The target is effector-associated constant component EACC1, from Amycolatopsis.

Target sequence: MSDSEPTLELRVHRGGNAVLTERLTRELYAELNEFEDVVMRYAPPAPPGENSKSAVADAVTLWAFLSTAATVTGTVLVQAIKTWAEAKRCTVRLTIGDAEIELPQGLDDAQERVIVKLLEERRS

Starting minibinder: GPAEIARRFREFEDRFQRRYEREKAEFLARAAENGFSDEDYERFEDDFFAEFDRRREEFEAEVLEEERRRSQ

A model of the two together, with the target as the first chain:
């Protein structure tokens, strides 16, 4: 169970203040965990001493696990994240397998549909 | 004046940014030895955010009181 790869990873970026960015990350965790079939975890950060600056300066990476029987569609989830990021004036980087996108900026509708399709394929 | 007040707030924020990074490094070192858990991480964050909020309120009150005295 704990060795499963997440359906997607999320990282919040706002620039500037790490405390503020971490608070936003905690808020996103709670927001997405309200979806019935979404399970959120924190990706354990690397221990300090090797890449300690990155491990403490960046907000924690979030892991989201979606079940195959989930009522939440990939479109609904991506739109919820996009809407949240717009409201908080921050960027959320989504990683789905080897693909990465940043929300809310940066993708046209066709690219978004591709990312949603990858997300749905990965959840199954 | 306003510039001095802004500088004092930036210095406050910088101090807490450095403190956050130090305390997070200490937490992560312990987690590397004892195992990482979401509950422990959230407890670390709750404790830090509560202290930061308390200190920010105290700092804001101090700055406002000093400004009142200087304008009398």
């Amino acid at each position: 169970m704990s060795d499963s790869e997440p359906t997607l990873e999320l990282r919040v970026h706002r620039g500037g203040n790490a405390v503020l960015t971490e608070r936003l990350t905690r808020e996103l965790y709670a927001e997405l965990n309200e979806f019935e079939d979404v399970v959120m975890r924190y990706a354990p950060p690397a221990p300090p001493g090797e890449n300690s600056k990155s491990a403490v300066a960046d907000a924690v990476t979030l892991w989201a696990f979606l079940s195959t029987a989930a009522t939440v569609t990939g479109t609904v989830l991506v739109q919820a994240i996009k809407t949240w990021a717009e409201a908080k004036r921050c960027t959320v980087r989504l990683t789905i397998g080897d693909a990465e996108i940043e929300l809310p900026q940066g993708l046209d509708d066709a690219q978004e549909r591709v990312i949603v399709k990858l997300l749905e394929e990965r959840r199954s | 004046g306003p510039a001095e007040i802004a500088r004092r707030f930036r210095e406050f924020e910088d101090r807490f940014q450095r403190r956050y990074e130090r305390e997070k490094a200490e937490f992560l070192a312990r987690a590397a030895e004892n195992g990482f858990s979401d509950e422990d991480y959230e407890r670390f964050e709750d404790d830090f955010f509560a202290e930061f909020d308390r200190r920010r309120e105290e700092f804001e009150a101090e700055v406002l009181e000093e400004e009142r005295r200087r304008s009398q």

All structures and effects described here are computed predictions, not measurements, and real binding may differ.

## Round 1: p.Leu28Met

Leu28, in the binder's first helix, rests against target Pro45, Pro48 and Ala55. Note that p.Leu28Met is expected to leave the complex about as stable as before. Methionine keeps only Pro45, and binder Ala32 picks up that proline too, while binder Gln17, Glu21 and Lys24 each lose a contact. This patch seems to tolerate either hydrophobic residue. The starting design remains the parent sequence, the best so far and the base for the next swap.

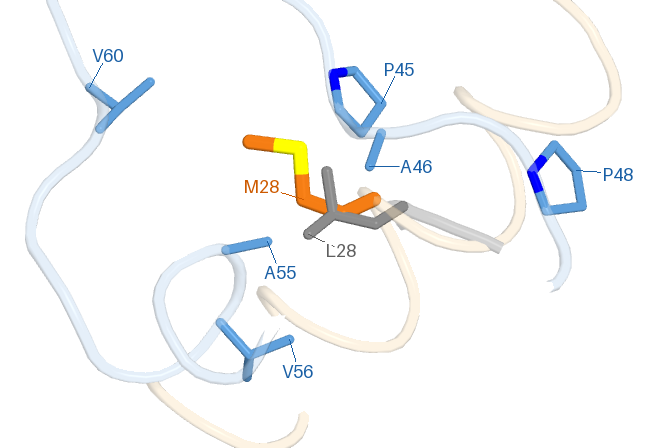
Binder p.Leu28Met near target Pro45, Pro48 and Ala55, with the old side chain gray, the new one orange and target residues blue. Dashes in these pictures mark polar contacts in a single prediction; the description keeps to bonds found in a majority of the models.

## Round 2: p.Asp53Glu

Asp53, in the binder's second helix, forms a salt bridge with target Arg23. Within the binder, p.Asp53Glu sharply decreases predicted affinity. The variant cannot be placed reliably on the target. Since the charge is conserved, the extra methylene may spoil the bridge's geometry. Aspartate stays.

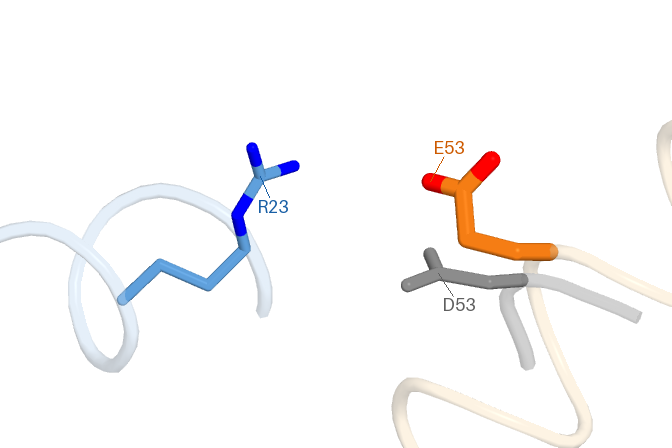
Binder p.Asp53Glu beside target Arg23.

## Round 3: p.Tyr41Leu

Binder Tyr41, in the second helix, hydrogen-bonds to target Glu22 and lies against Glu22, Tyr42 and Val60. With p.Tyr41Leu, the binder is predicted to hold the target far more loosely. No dependable binding arrangement emerges. Leucine has neither the hydroxyl nor the broad ring, and both losses could matter. The swap is dropped.

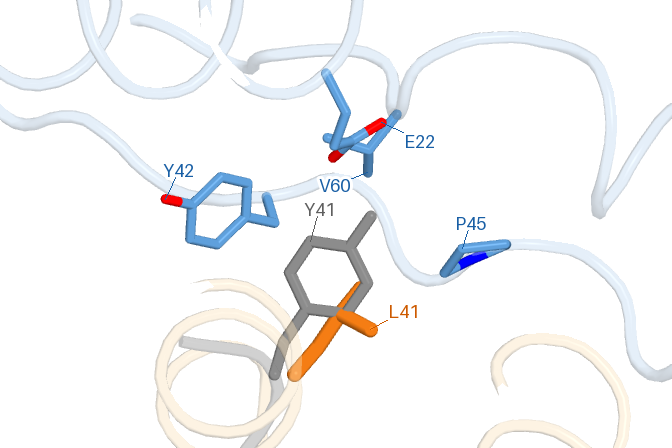
Binder p.Tyr41Leu, laid onto the earlier design's pose, with target Glu22, Tyr42 and Val60.

## Round 4: p.Lys24Glu

From the first helix, binder Lys24 makes a salt bridge with target Glu22, touches Val56 and hydrogen-bonds to the Asp58 backbone. The p.Lys24Glu swap is expected to weaken the complex greatly. Its position on the target becomes uncertain. Reversing the charge probably turns attraction to target Glu22 into repulsion, and it removes a hydrogen-bond donor. Lysine is retained.

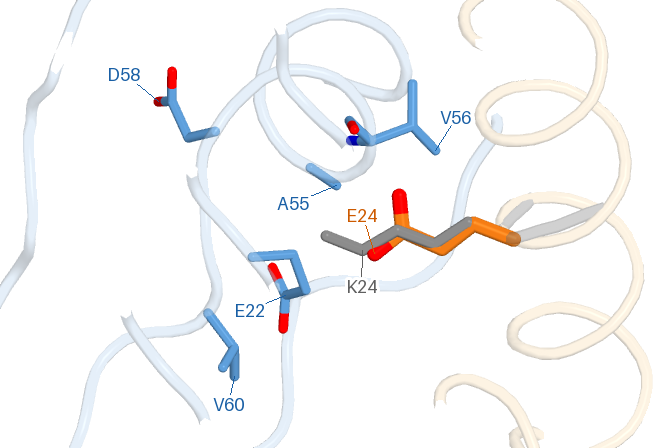
Binder p.Lys24Glu, overlaid on the earlier design's pose, with target Glu22, Val56 and Asp58.

## Round 5: p.Tyr20Lys

Binder Tyr20, also in the first helix, covers Ala18, Val19 and Glu22 on a target helix. The p.Tyr20Lys change lowers predicted affinity steeply. No trustworthy pose is found. Although lysine could in principle pair with target Glu22, a flexible, charged chain is probably a poor substitute for a ring over this largely nonpolar patch. The parent sequence stands.

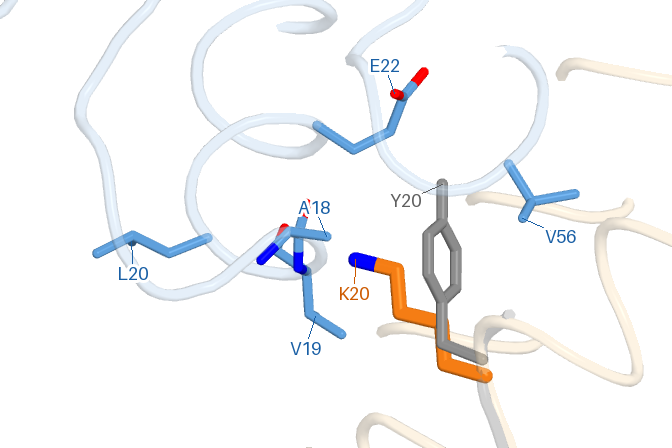
Binder p.Tyr20Lys, set onto the earlier design's pose, with target Ala18, Val19 and Glu22.

## Round 6: p.Glu13Asp

Glu13, in the binder's first helix, only grazes target Asn17. With p.Glu13Asp, the binder is predicted to bind much like the parent sequence. Aspartate makes the same marginal contact, so side-chain length seems to matter little at this edge. The swap is not carried forward.

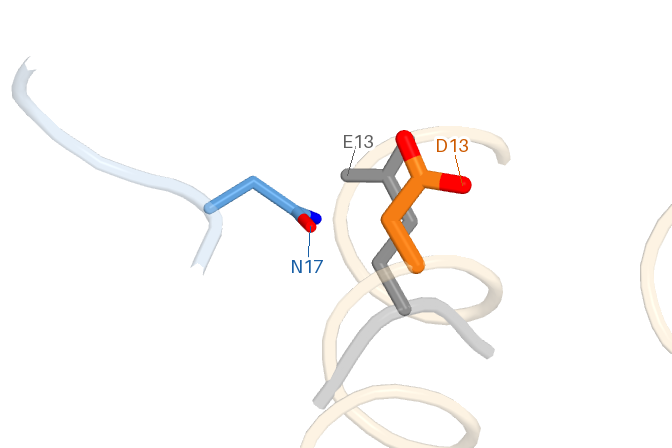
Binder p.Glu13Asp near target Asn17.

## Round 7: p.Glu45Ser

Binder Glu45, in the second helix, forms a salt bridge with target Arg26 and sits against the like-charged target Glu22. Here p.Glu45Ser is expected to strengthen the complex.

Serine hydrogen-bonds to target Arg26, and neighboring contacts shift. Binder Tyr20 gains a hydrogen bond to target Glu22, binder Tyr41 now touches Arg26, and binder Glu42 trades its salt bridge with Arg26 for a backbone hydrogen bond. Binder Asp38 loses hydrogen bonds to target Tyr29 and the Tyr42 backbone. Relief of repulsion between the two glutamates probably outweighs these losses. This variant becomes the parent sequence.

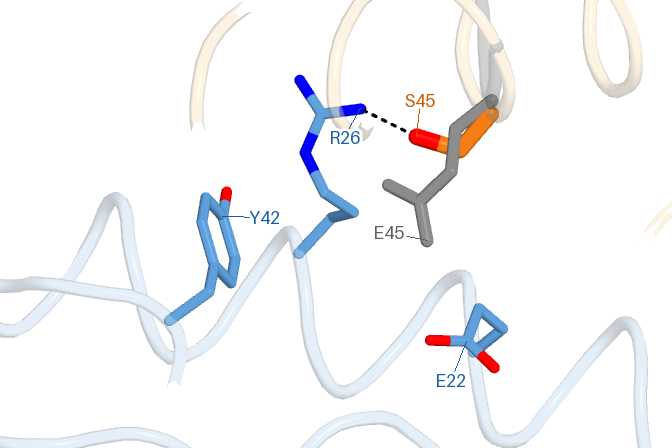
Binder p.Glu45Ser with target Glu22, Arg26 and Tyr42.

## Round 8: p.Asp38Trp

Asp38, early in the binder's second helix, pairs with target Arg41 through a salt bridge and touches target Tyr42. The p.Asp38Trp change greatly decreases predicted affinity. The variant has no reliable placement. Tryptophan removes the charge pairing, and its bulk may be hard to fit against this target strand. The swap is set aside.

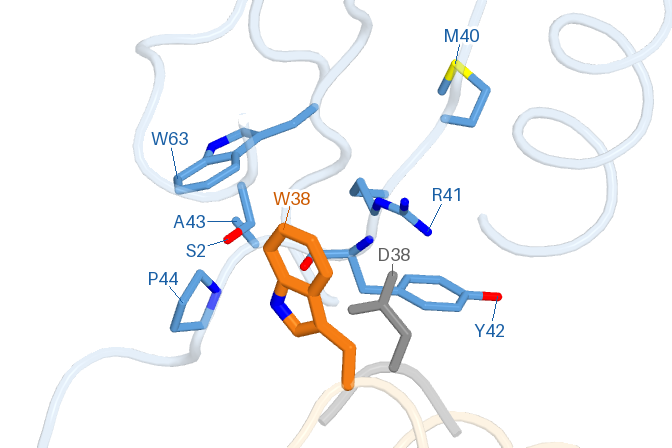
Binder p.Asp38Trp with target residues including Arg41, Tyr42 and Pro44.

## Round 9: p.Phe36Ile

Phe36, in the loop between the binder's helices, nestles against target Tyr42, Pro44 and Pro45. With p.Phe36Ile, modelled binding is far looser. Isoleucine makes no lasting target contact. Elsewhere, binder Leu28 loses target Ala55 and binder Tyr41 its packing against Glu22, while binder Ala25 and Asp38 gain contacts. Aromatic rings sit well against prolines, and a shorter, branched chain probably cannot reach this surface. Phenylalanine stays.

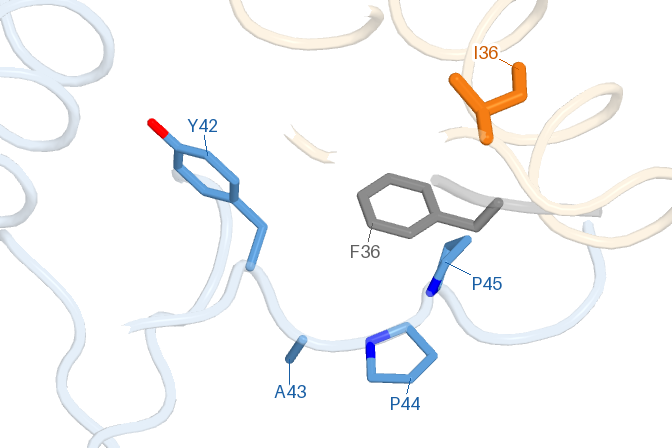
Binder p.Phe36Ile with target Tyr42, Pro44 and Pro45.

## Round 10: p.Phe49Trp

Binder Phe49, in the second helix, lies across target Val19, Glu22 and Arg23. Note that p.Phe49Trp is expected to weaken the complex severely. Tryptophan still meets Val19 and Arg23 but loses Glu22. The larger ring may fit less snugly, though that contact change alone hardly explains so large a drop. The parent sequence is kept.

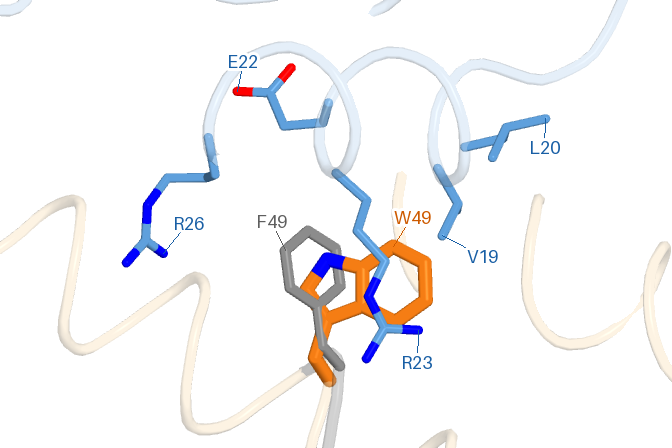
Binder p.Phe49Trp with target Val19, Glu22 and Arg23.

## Round 11: p.Asp38Val

This swap returns to binder Asp38, which bridges to target Arg41 and touches target Tyr42. Within the binder, p.Asp38Val decreases predicted affinity. Valine keeps the Tyr42 contact but cannot form the salt bridge. Both replacements tried here remove the charge, suggesting that it matters, and valine's smaller size may explain why it costs less than tryptophan. Aspartate is retained.

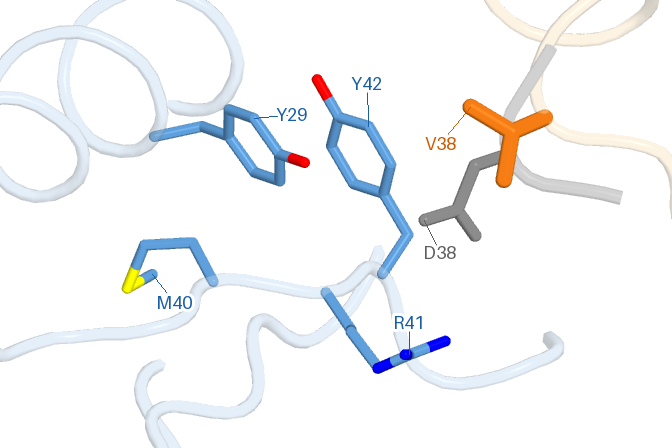
Binder p.Asp38Val with target Tyr29, Arg41 and Tyr42.

## Round 12: p.Ala29Met

Ala29, in the binder's first helix, just brushes target Pro48. With p.Ala29Met, predicted binding is about as tight as in the parent sequence. Methionine settles against the proline, and the backbone of binder Phe49 gains a hydrogen bond to target Arg23. Extra contact with this target loop apparently adds little, and the swap is not adopted.

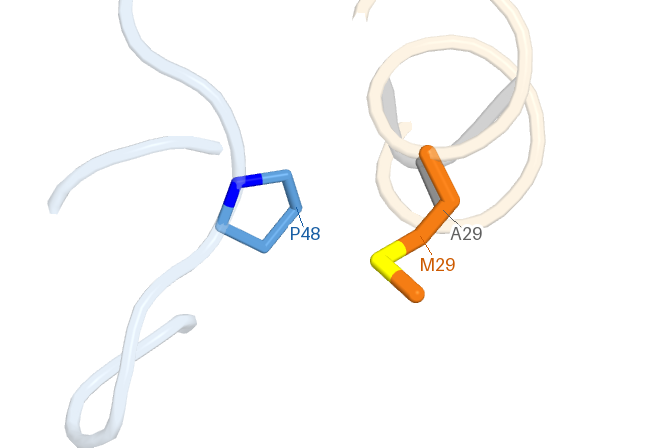
Binder p.Ala29Met beside target Pro48.

## Round 13: p.Phe36Trp

Binder Phe36, the loop residue against target Tyr42, Pro44 and Pro45, now receives a larger ring. The p.Phe36Trp swap is expected to weaken the complex greatly.

Tryptophan keeps those partners, adds target Ala43 and Val60, and hydrogen-bonds to the Tyr42 backbone. Binder Asp38 and Phe52 also gain contacts. As with isoleucine, however, binder Leu28 loses target Ala55 and binder Tyr41 its packing against Glu22. The contacts do not readily explain the drop, though either change of shape may unsettle the neighbors. Phenylalanine remains.

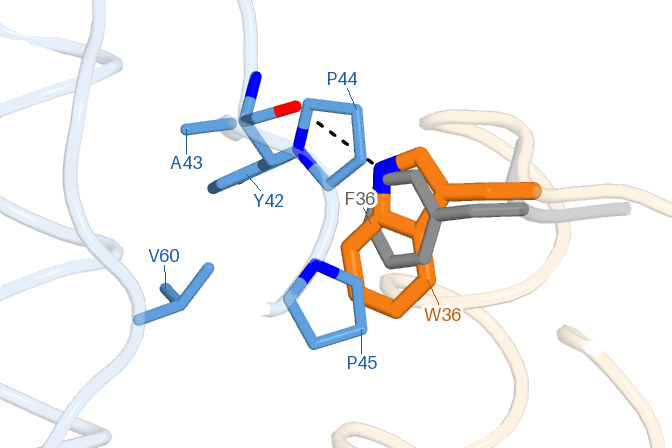
Binder p.Phe36Trp with target Tyr42, Ala43, Pro44, Pro45 and Val60.

## Round 14: p.Phe49Thr

Binder Phe49 spans target Val19, Glu22 and Arg23 in the parent sequence. The p.Phe49Thr change lowers predicted affinity. Threonine keeps only Val19 and adds a hydrogen bond to target Arg26. Binder Asp38, Ser45 and Phe52 gain contacts, but binder Tyr20 loses target Val19 and binder Tyr41 loses Arg26. Since tryptophan fares even worse, the site seems to need phenylalanine's particular size and shape. The swap is discarded.

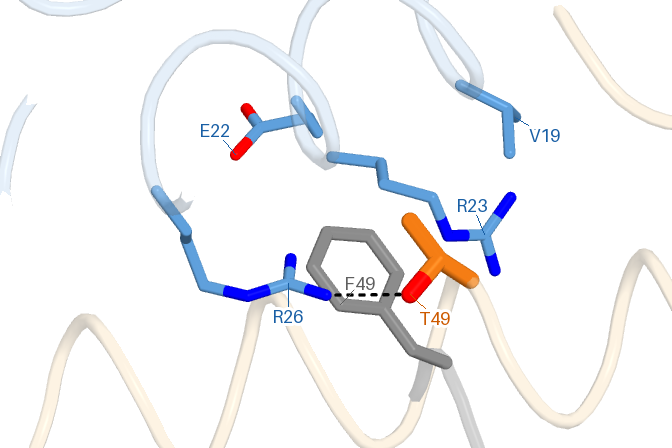
Binder p.Phe49Thr with target Val19, Glu22, Arg23 and Arg26.

## Round 15: p.Ala25Trp

Ala25, in the binder's first helix, makes only glancing contact with target Val56. Carrying p.Ala25Trp, the binder is predicted to bind about as well as the parent sequence. Tryptophan reaches target Pro48 and Val56, and the backbone bond from binder Phe49 to target Arg23 appears again. There seems to be room for bulk here, but little reward. Alanine stays.

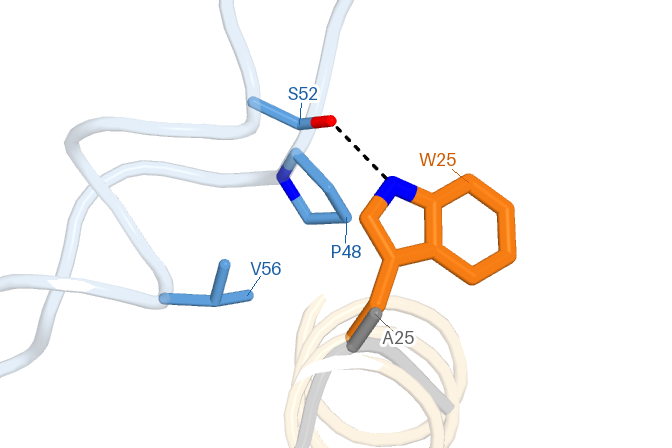
Binder p.Ala25Trp with target Pro48, Ser52 and Val56.

## Round 16: p.Ala29Gly

Binder Ala29 has only its faint contact with target Pro48. The p.Ala29Gly swap is expected to leave the complex essentially unchanged. Glycine also skims the proline, and the binder Phe49 backbone again bonds to target Arg23. With methionine and glycine both neutral, this side chain probably contributes little. The parent sequence stands.

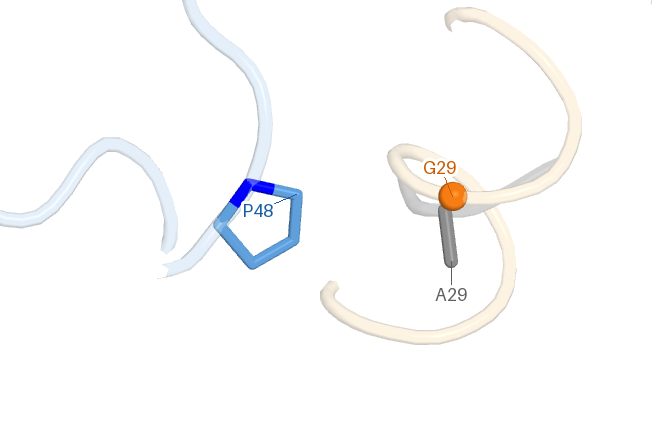
Binder p.Ala29Gly near target Pro48.

## Round 17: p.Tyr20Phe

Binder Tyr20 covers target Ala18, Val19 and Glu22 and, since round 7, also hydrogen-bonds to Glu22. Within the binder, p.Tyr20Phe increases predicted affinity. Phenylalanine keeps the same packing partners and gives up the hydrogen bond. Taken with the lysine result, this suggests that the ring is what counts. The hydroxyl may cost more to strip of water than its bond repays. This variant becomes the parent sequence.

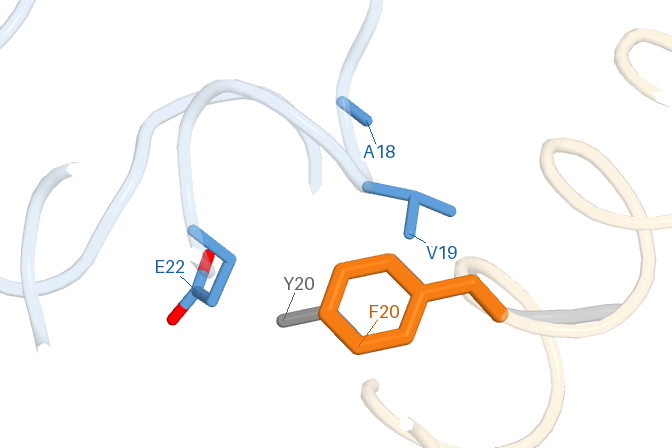
Binder p.Tyr20Phe with target Ala18, Val19 and Glu22.

## Round 18: p.Arg70Tyr

Arg70, near the end of the binder's second helix, has no persistent contact with the target. With p.Arg70Tyr, predicted binding matches the parent sequence closely. Tyrosine does not engage the target either, which probably explains the indifference. The swap is not kept.

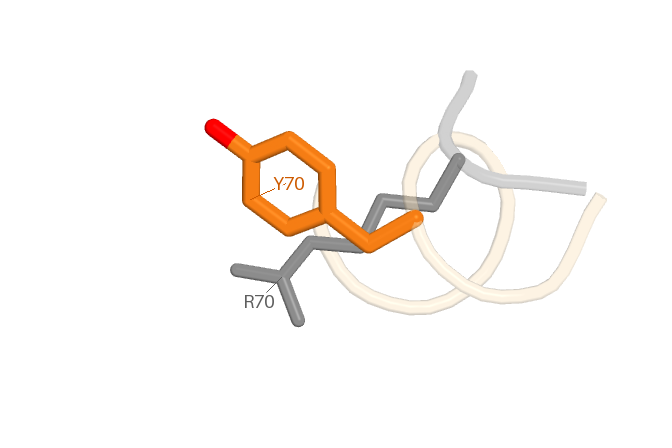
Binder p.Arg70Tyr, with no target residue close enough to be drawn.

## What the predictions favor

The best design carries p.Tyr20Phe and p.Glu45Ser. It is predicted to bind far better than the starting design, with a confidently modelled interface.

Final minibinder: GPAEIARRFREFEDRFQRRFEREKAEFLARAAENGFSDEDYERFSDDFFAEFDRRREEFEAEVLEEERRRSQ

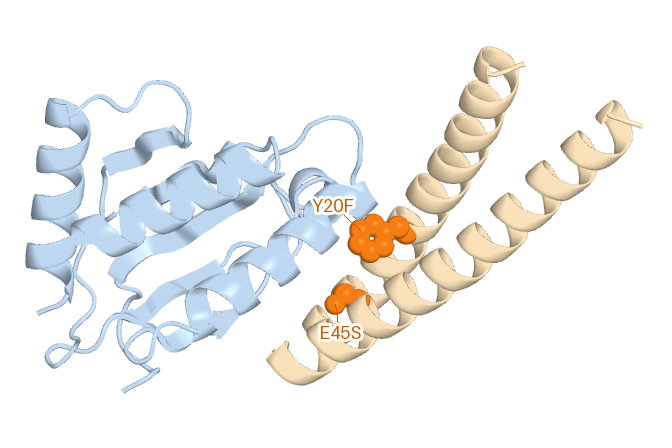
The whole final complex, with the target pale blue, the binder pale orange and the side chains that differ from the start as orange spheres.

The predictions favor well-fitted aromatic rings at the binder's core positions. Phe20 and Phe49 cover the target helix around Val19, Phe36 meets target Tyr42, Pro44 and Pro45, and Tyr41 offers both a ring and a hydroxyl to target Glu22. Smaller or nonaromatic replacements fare worse, as does tryptophan at 36 or 49, even where it adds contacts.

Around these rings, they favor matched charges: binder Lys24 for target Glu22, Asp38 for target Arg41, and the short Asp53 for target Arg23. Binder position 45 does better with a small, neutral serine that bonds to target Arg26. Binder Glu42 and Asp46 also engage that arginine, though neither was varied.

Avoid acidic side chains at binder positions 24 and 45, beside target Glu22, and avoid neutralizing Asp38 or lengthening Asp53. Binder positions 13, 25, 28, 29 and 70 tolerate the swaps tried but offer no clear predicted gain.